Target, the bacterial addiction module toxin RelE: MKPIKFVATALDDLREFPLVVRRECGYQLDRAQHGLEPADWKAMPGVGLGVREIRVRDHTGAFRVIYAAKLADYVYVLHCFQKKSQKTSAADLNLAAKRLAQVVAEIKEGER

Starting binder, a 64-residue minibinder: MSKELKKLAKIIYKAMKKAGYYDDKETKKKGKELEKFLKKLAKKYGEENVLLTTRYVEEKEEQV

The predicted pose of the binder on its target:
């Protein structure tokens, strides 16, 4: 089972989700930690190869958790947010990509 | 954007469309097939080229 690392504000953002949504996101992340697929997910190739988006919804809206599980020994949670439109906004994609770049840089520094 | 990268963009666009990426109808099976295909492309064209081209394709679709 891979441990989780929450990048930057991702944990705080997840904590802002409605309780039922947050609990479901936790369950799906646990599945990812065991090398399993979340129940509902989307490939995020614009953020990075092997990056996925967990999709959870309730009566208040659609919520997303962007994570990377194939990068190192961790499941990296890059960005947690509520969707405001049909598509993930450019701002959310750019933030996730920026955080992934930071994680990759830190991993490379740790290997020296 | 070079002629080769524009060709790559067409290949990536078609793969994402086939997977249902743009209509938010991507199934887990189609998503895994998309990931595998893009990984193979990365071996041929370089991971950075595939990533940047994928972002280009997404930005172009967002503007339309």
């Amino acid at each position: 089972m891979k441990p989780i690392k929450f990048v930057a504000t991702a944990l705080d953002d997840l904590r802002e989700f409605p309780l039922v949504v947050r609990r479901e996101c936790g369950y799906q992340l646990d599945r990812a930690q065991h090398g399993l697929e979340p129940a509902d997910w989307k490939a995020m190739p614009g953020v990075g190869l092997g990056v996925r988006e967990i999709r959870v919804r309730d009566h208040t809206g659609a919520f997303r958790v962007i994570y990377a599980a194939k990068l190192a020994d961790y499941v990296y949670v890059l960005h947690c947010f509520q969707k405001k439109s049909q598509k993930t906004s450019a701002a959310d994609l750019n933030l996730a990509a920026k955080r992934l770049a930071q994680v990759v840089a830190e991993i490379k520094e740790g290997e020296r | 954007m070079s002629k080769e990268l524009k060709k790559l963009a067409k290949i990536i666009y078609k793969a994402m469309k086939k997977a249902g990426y743009y209509d938010d109808k991507e199934t887990k099976k189609k998503g895994k097939e998309l990931e595998k295909f893009l990984k193979k492309l990365a071996k041929k064209y370089g991971e950075e080229n595939v990533l940047l081209t994928t972002r280009y394709v997404e930005e172009k679709e967002e503007q339309v």

The site centred on a target strand carrying W41, K42 and A43 and the following loop, P45 to L49. Charged target residues E37, R52, R55 and R64 lay alongside, and a helix supplied A90 and N94. The binder met this surface with a loop and its second and third helices. All structures and binding changes were computed by a model assessing predicted interfaces, and none was measured. Each mutant was built on the best design so far, called the reference, and compared with it.

## Mutant 1: E35Y, L51A

Carrying E35Y and L51A, the binder was predicted to bind worse than the reference. Binder E35, in helix 2, had rested against target W41 and A43 and formed a salt bridge with R52. Binder L51, in helix 3, had met target V47. The mutant could not be placed reliably, but losing either the charge or the nonpolar bulk could have hurt.

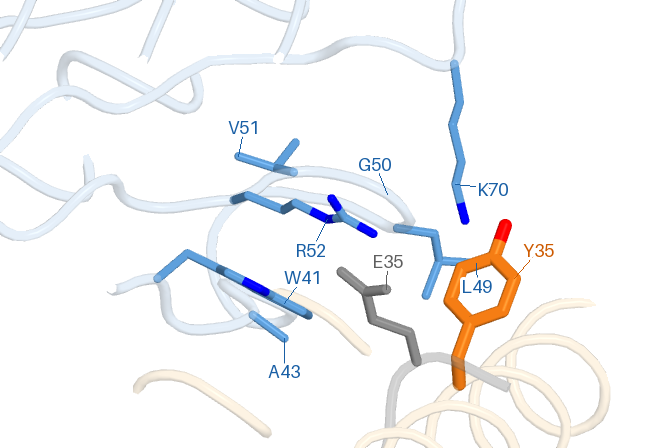
E35Y near target W41, A43 and R52, with the old side chain gray, the new one orange and target residues blue. Throughout, dashed lines are the polar contacts of just the one model drawn; the text counts only contacts that most of the models share.

## Mutant 2: Y21Q, E35I, R55S

For the Y21Q, E35I and R55S variant, the modelled interface was far weaker. Binder Y21 had contacted target K42 and P45, with a backbone hydrogen bond to K42, while binder R55 had lain against target G46 and hydrogen-bonded to N94. The swaps removed an aromatic ring, the acid facing target R52 and a long hydrogen-bond donor. No dependable pose emerged, and their effects could not be separated.

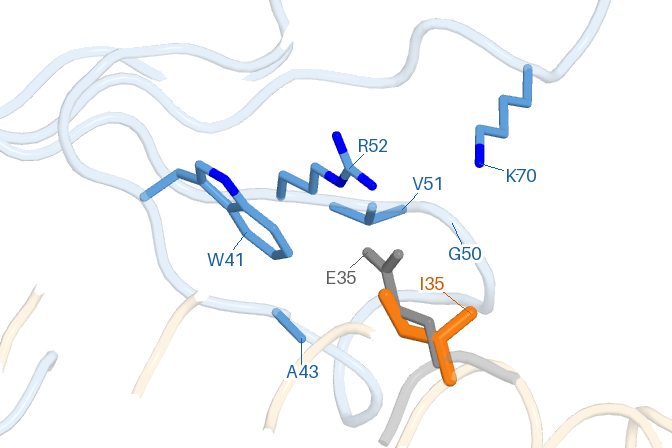
E35I laid onto the earlier design's pose, beside target W41, A43 and R52.

## Mutant 3: E35D, E62K

Per the run, E35D with E62K appeared to compromise predicted binding. Aspartate kept the negative charge but, being a carbon shorter, may have reached target R52 less well. The other swap reversed the charge of a helix 3 residue that had contacted target A90. The mutant's placement was uncertain, leaving both explanations open.

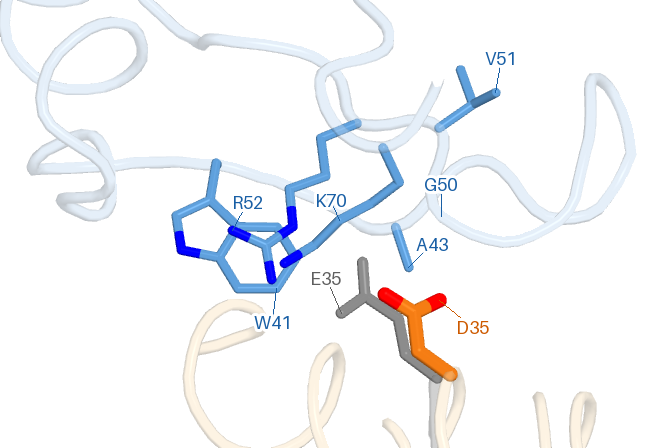
E35D with target W41, A43 and R52.

## Mutant 4: Y22F, L51I, T54V

Carrying Y22F, L51I and T54V, the binder was predicted to bind better, and this mutant became the reference. Where L51 had met target V47, I51 lay along G46, G48 and L49, so its branching may have suited that loop. Binder V54 kept threonine's contacts with target P45 and G46, and F22, like tyrosine, only grazed target K87. The gain belonged to the swaps jointly, and came despite binder D24 losing its salt bridge to target R64 and binder E26 its backbone hydrogen bond to target R55.

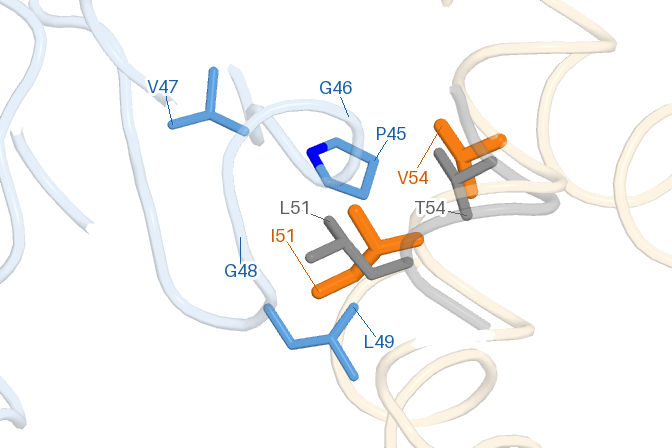
L51I and T54V along the target loop from P45 to L49.

## Mutant 5: E47A, V64Q

For the E47A and V64Q variant, computed binding improved, and both swaps were carried forward. Binder E47, in helix 3, had leaned on target L49, which alanine only brushed. The binder's last residue made no lasting target contact as either valine or glutamine. Removing a charge beside a leucine may have helped, but the contacts did not clearly explain the gain.

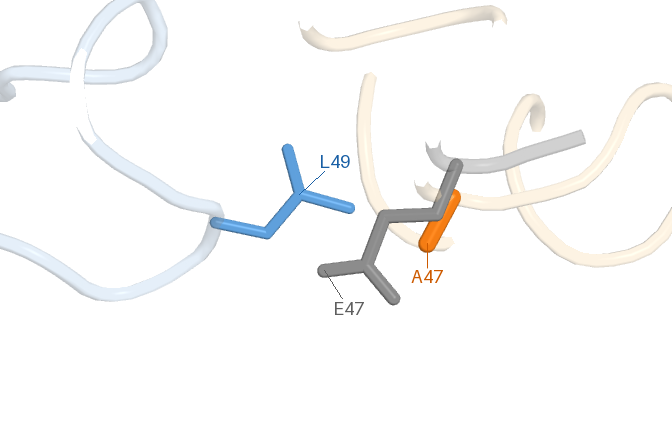
E47A beside target L49.

## Mutant 6: Y21H, K28F, K39I

Per the run, Y21H, K28F and K39I appeared to weaken predicted binding severely, leaving no reliable pose. In the reference, binder K28 only skimmed target A39 and W41, and K39 had no consistent partner. Binder Y21 was more engaged, against target K42 and P45, which made the smaller, more polar histidine a plausible but unproven cause.

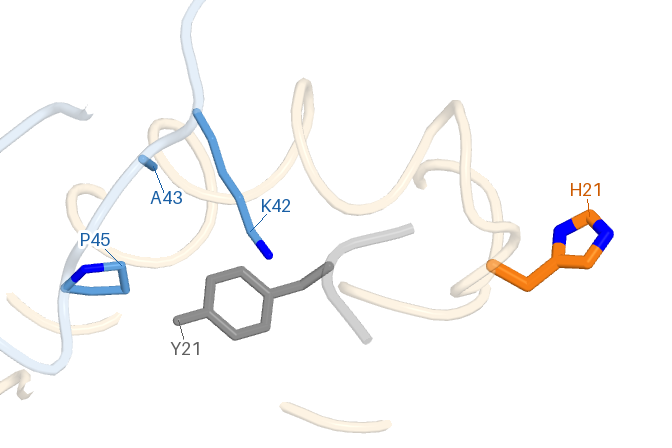
Y21H laid onto the earlier design's pose, with target K42, A43 and P45.

## Mutant 7: I51A, E62K

Carrying I51A and E62K, the binder was expected to bind worse than the reference. Alanine gave up isoleucine's contacts with target G48 and L49 and only just reached P45 and G46. Binder position 62 traded a glancing contact with target K87 for one with T88. Lost packing at 51 seemed the likelier cause, consistent with mutant 1, although E62K had also appeared in a weaker mutant.

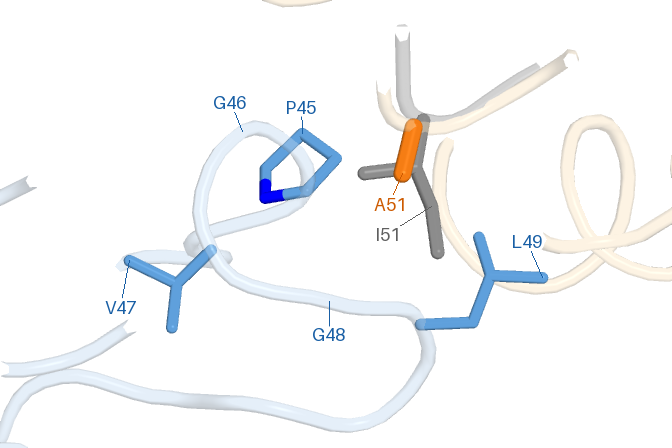
I51A beside target residues P45 to L49.

## Mutant 8: K28E, I51E

For the K28E and I51E variant, modelled binding was far worse and the pose unresolved. I51E put a carboxylate where a hydrocarbon had met target G48 and L49, and burying it there would probably be costly. K28E added another acid on helix 2, near the acidic target E37, and may have contributed.

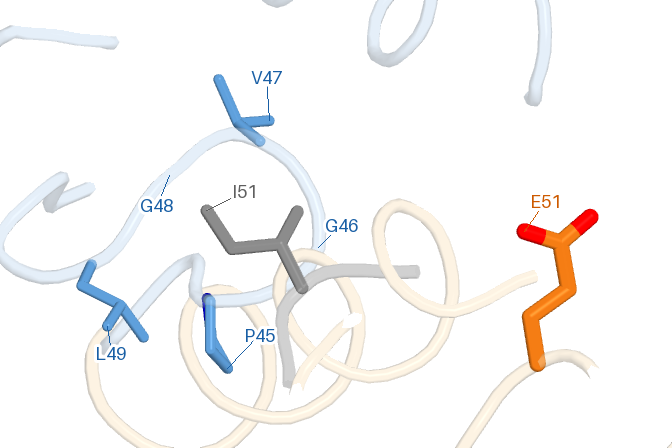
I51E laid onto the earlier design's pose, along target P45 to L49.

## Mutant 9: D24S, E35A

Per the run, D24S with E35A appeared to cut predicted binding sharply. In the reference, binder D24 formed a salt bridge with target K42, and binder E35 with target R52. Neither replacement could pair in that way, and alanine offered target W41 little surface. The model found no convincing placement, as might be expected if these acids helped position the binder.

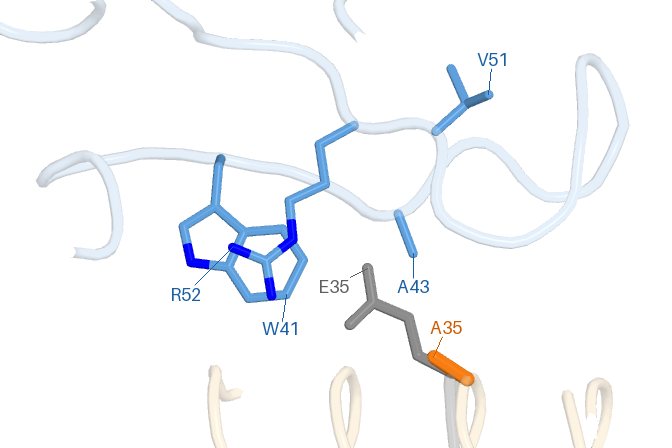
E35A with target W41, A43, V51 and R52.

## Mutant 10: K39E, R55Y

Carrying K39E and R55Y, the binder was predicted to bind far worse, with no trustworthy pose. Binder R55 had lain against target G46 and hydrogen-bonded to its backbone and to target N94. A rigid tyrosine probably could not reproduce that arrangement. Binder K39 had no stable contact, though reversing its charge could also have mattered.

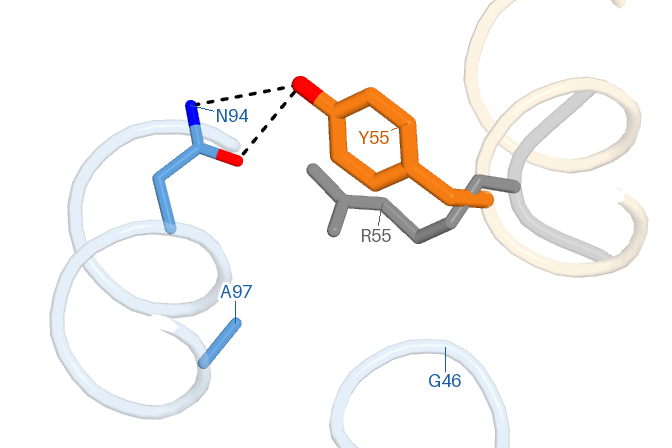
R55Y near target G46, N94 and A97.

## Mutant 11: Y21H, D24E

For the Y21H and D24E variant, the computed interface was much weaker and its geometry uncertain. Both binder loop residues had engaged target K42, Y21 through packing and a backbone hydrogen bond, and D24 through a salt bridge. The acid was retained, so ring character at 21 or side-chain length at 24 may have been important.

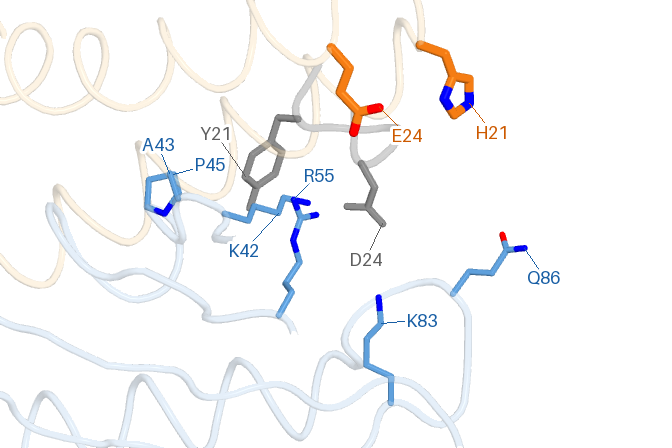
Y21H and D24E laid onto the earlier design's pose, near target K42, P45 and R55.

## Mutant 12: Y21F, E58S

Per the run, Y21F with E58S appeared to compromise predicted binding heavily. Phenylalanine kept the ring at the position facing target K42 and P45, losing only the hydroxyl. Binder E58 had made just a faint contact with target G46. The hydroxyl may have mattered, or serine may have destabilised helix 3, but without a reliable pose the contacts could not explain so large a drop.

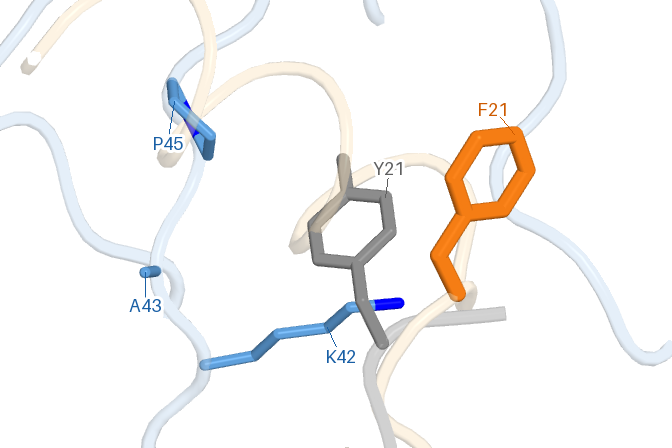
Y21F laid onto the earlier design's pose, with target K42, A43 and P45.

## Mutant 13: K30E, V54T

Carrying K30E and V54T, the binder was modelled as binding far worse and could not be placed with confidence. Binder V54 had rested on target P45 and G46, as threonine had in the starting design. Binder K30, in helix 2, had no persistent target contact. The contacts did not account for the loss, though the charge reversal might have acted indirectly.

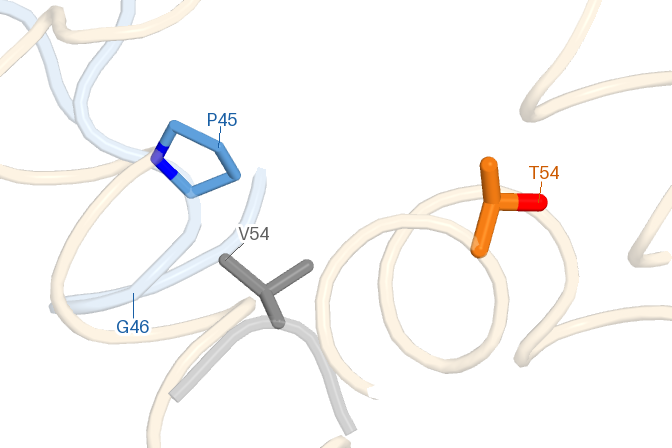
V54T laid onto the earlier design's pose, beside target P45 and G46.

## Mutant 14: K28F, G31W

For the K28F and G31W variant, predicted binding fell steeply, and no clear pose formed. Binder K28 had lightly contacted target A39 and W41, and binder G31 had just reached target W41 and A43. Replacing glycine with the largest side chain may have crowded helix 2 off the target strand, although the phenylalanine could have shared the blame.

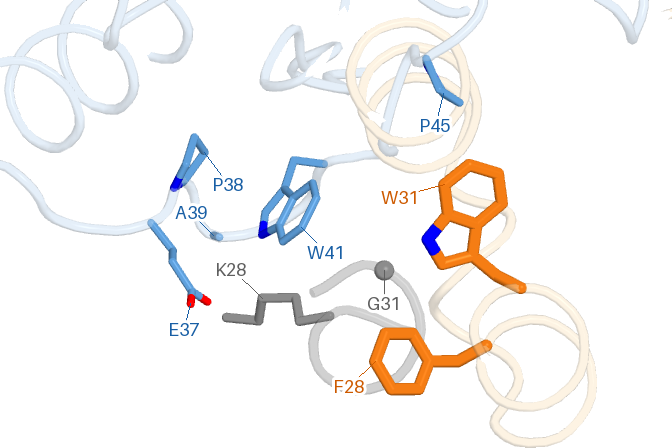
K28F and G31W near target E37, A39, W41 and P45.

## Mutant 15: D24G, K28E

Per the run, D24G with K28E appeared to lower predicted binding. Glycine lost the salt bridge to target K42, and binder Y21 lost its backbone hydrogen bond to the same residue, suggesting a loosened loop. Binder E28 settled against target W41 and E37, bringing like charges together. Both changes looked unfavorable.

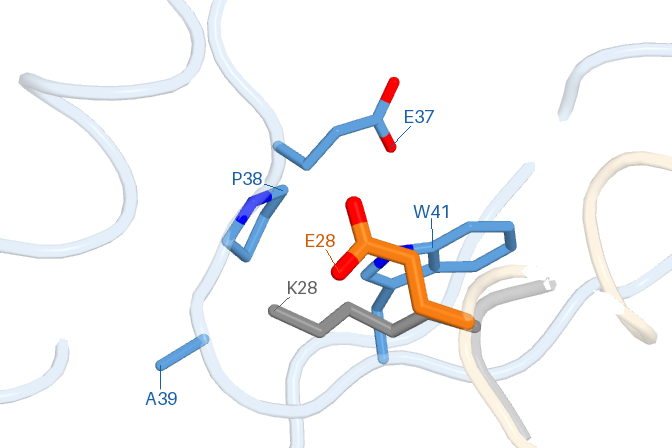
K28E with target E37, P38, A39 and W41.

## Mutant 16: E26K, E62P

Carrying E26K and E62P, the binder was predicted to bind about as well as the reference, which was kept. Binder E26 had hydrogen-bonded to the backbone of target A43, and E62 had grazed target K87. Neither replacement held a regular contact, so those interactions seemed dispensable here. Proline may have been tolerated because it lay near the chain's end.

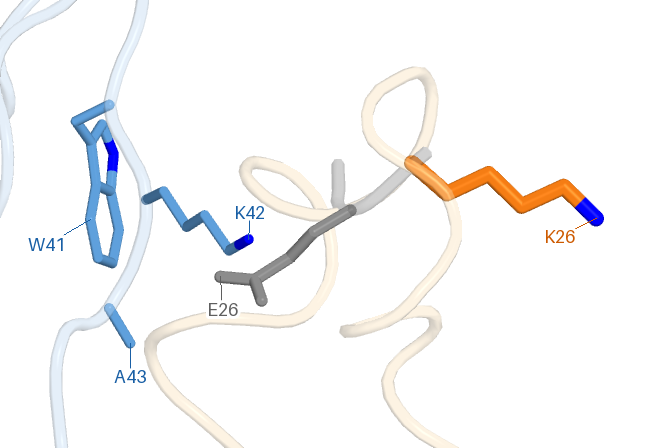
E26K beside target W41, K42 and A43.

## Mutant 17: V54T, E58A

For the V54T and E58A variant, modelled binding was far better, and it became the reference. Binder T54 kept the contacts with target P45 and G46, while position 58 went from brushing target G46 to brushing L93. Elsewhere, binder D24 regained its salt bridge to target R64, and E26 its backbone hydrogen bond to target R55. Against that, D24 came near the acidic target E53, and binder Y21 and K32 lost their packing with target P45 and E37, respectively.

The binder may have reseated in a way that favored its loop. V54T had also been in mutant 13, which hinted that the accompanying swap mattered, but neither was tested alone.

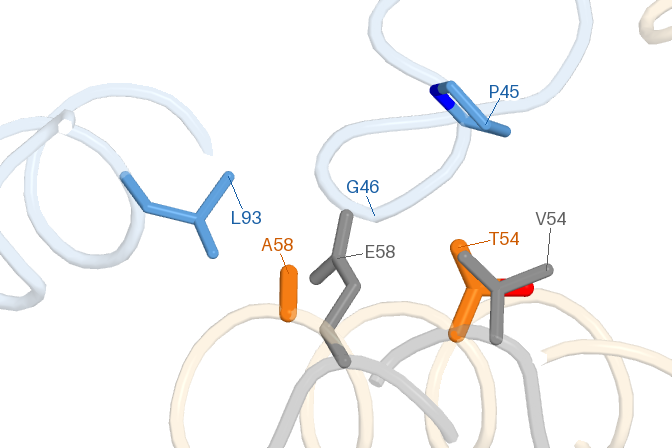
V54T and E58A with target P45, G46 and L93.

## Mutant 18: K32F, E59A

Per the run, K32F with E59A appeared to weaken predicted binding. Binder F32 lay against target W41 and E37 but could not keep lysine's salt bridge to E37. Binder E59 had contacted target A90 and hydrogen-bonded to N94, whereas alanine scarcely reached A90. Each swap removed a polar interaction, and the aromatic ring apparently did not compensate.

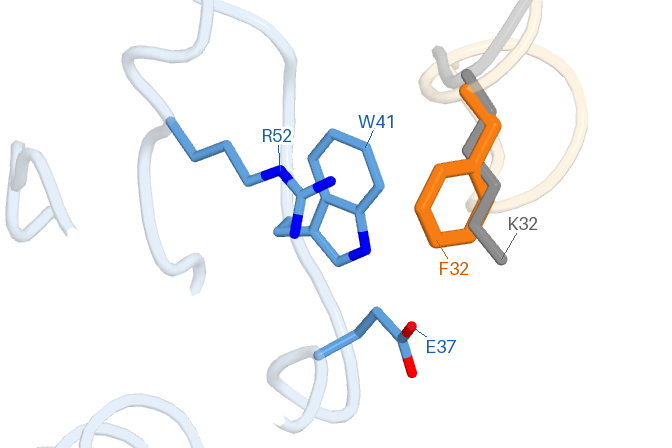
K32F near target E37, W41 and R52.

## The best design

Mutant 17 ranked highest: MSKELKKLAKIIYKAMKKAGYFDDKETKKKGKELEKFLKKLAKKYGAENVILTTRYVAEKEEQQ

It differed from the start by Y22F, E47A, L51I, E58A and V64Q, with position 54 back at threonine. It was predicted to bind far better than the start, and its interface was modelled with confidence.

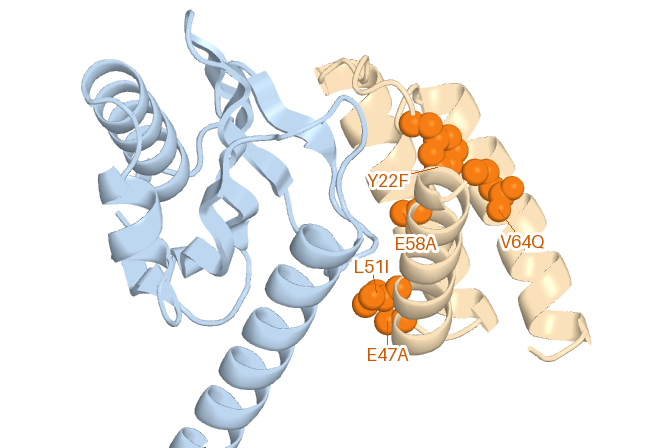
The final complex, with the target pale blue, the binder pale orange and side chains that differ from the start as orange spheres.

## What RelE wants from a binder

Because swaps always came in groups, preferences at single positions remained inferences. In the binder loop, the predictions favored tyrosine at 21 against target K42, and aspartate at 24 among target K42, R55 and R64. On helix 2, they favored glutamate at 35 and lysine at 32, both lying against target W41 while pairing with target R52 and E37, respectively. Binder L38, never varied, rested on target P45.

On helix 3, they favored a branched hydrophobic isoleucine at 51 against target G48 and L49, a compact threonine or valine at 54 over target P45 and G46, and arginine at 55 reaching the backbone of target G46. The best combination paired T54 with a small alanine at 58 and kept glutamate at 59 for target N94.

Binder positions 22, 26, 47 and 64 accepted the changes tried, and 62 tolerated proline. The predictions disfavored designs that replaced binder Y21 or R55, removed or resized the acids at 24 and 35, put alanine or an acid at 51, added bulk at 31, or turned the helix 2 lysines at 28, 30 or 39 into acids.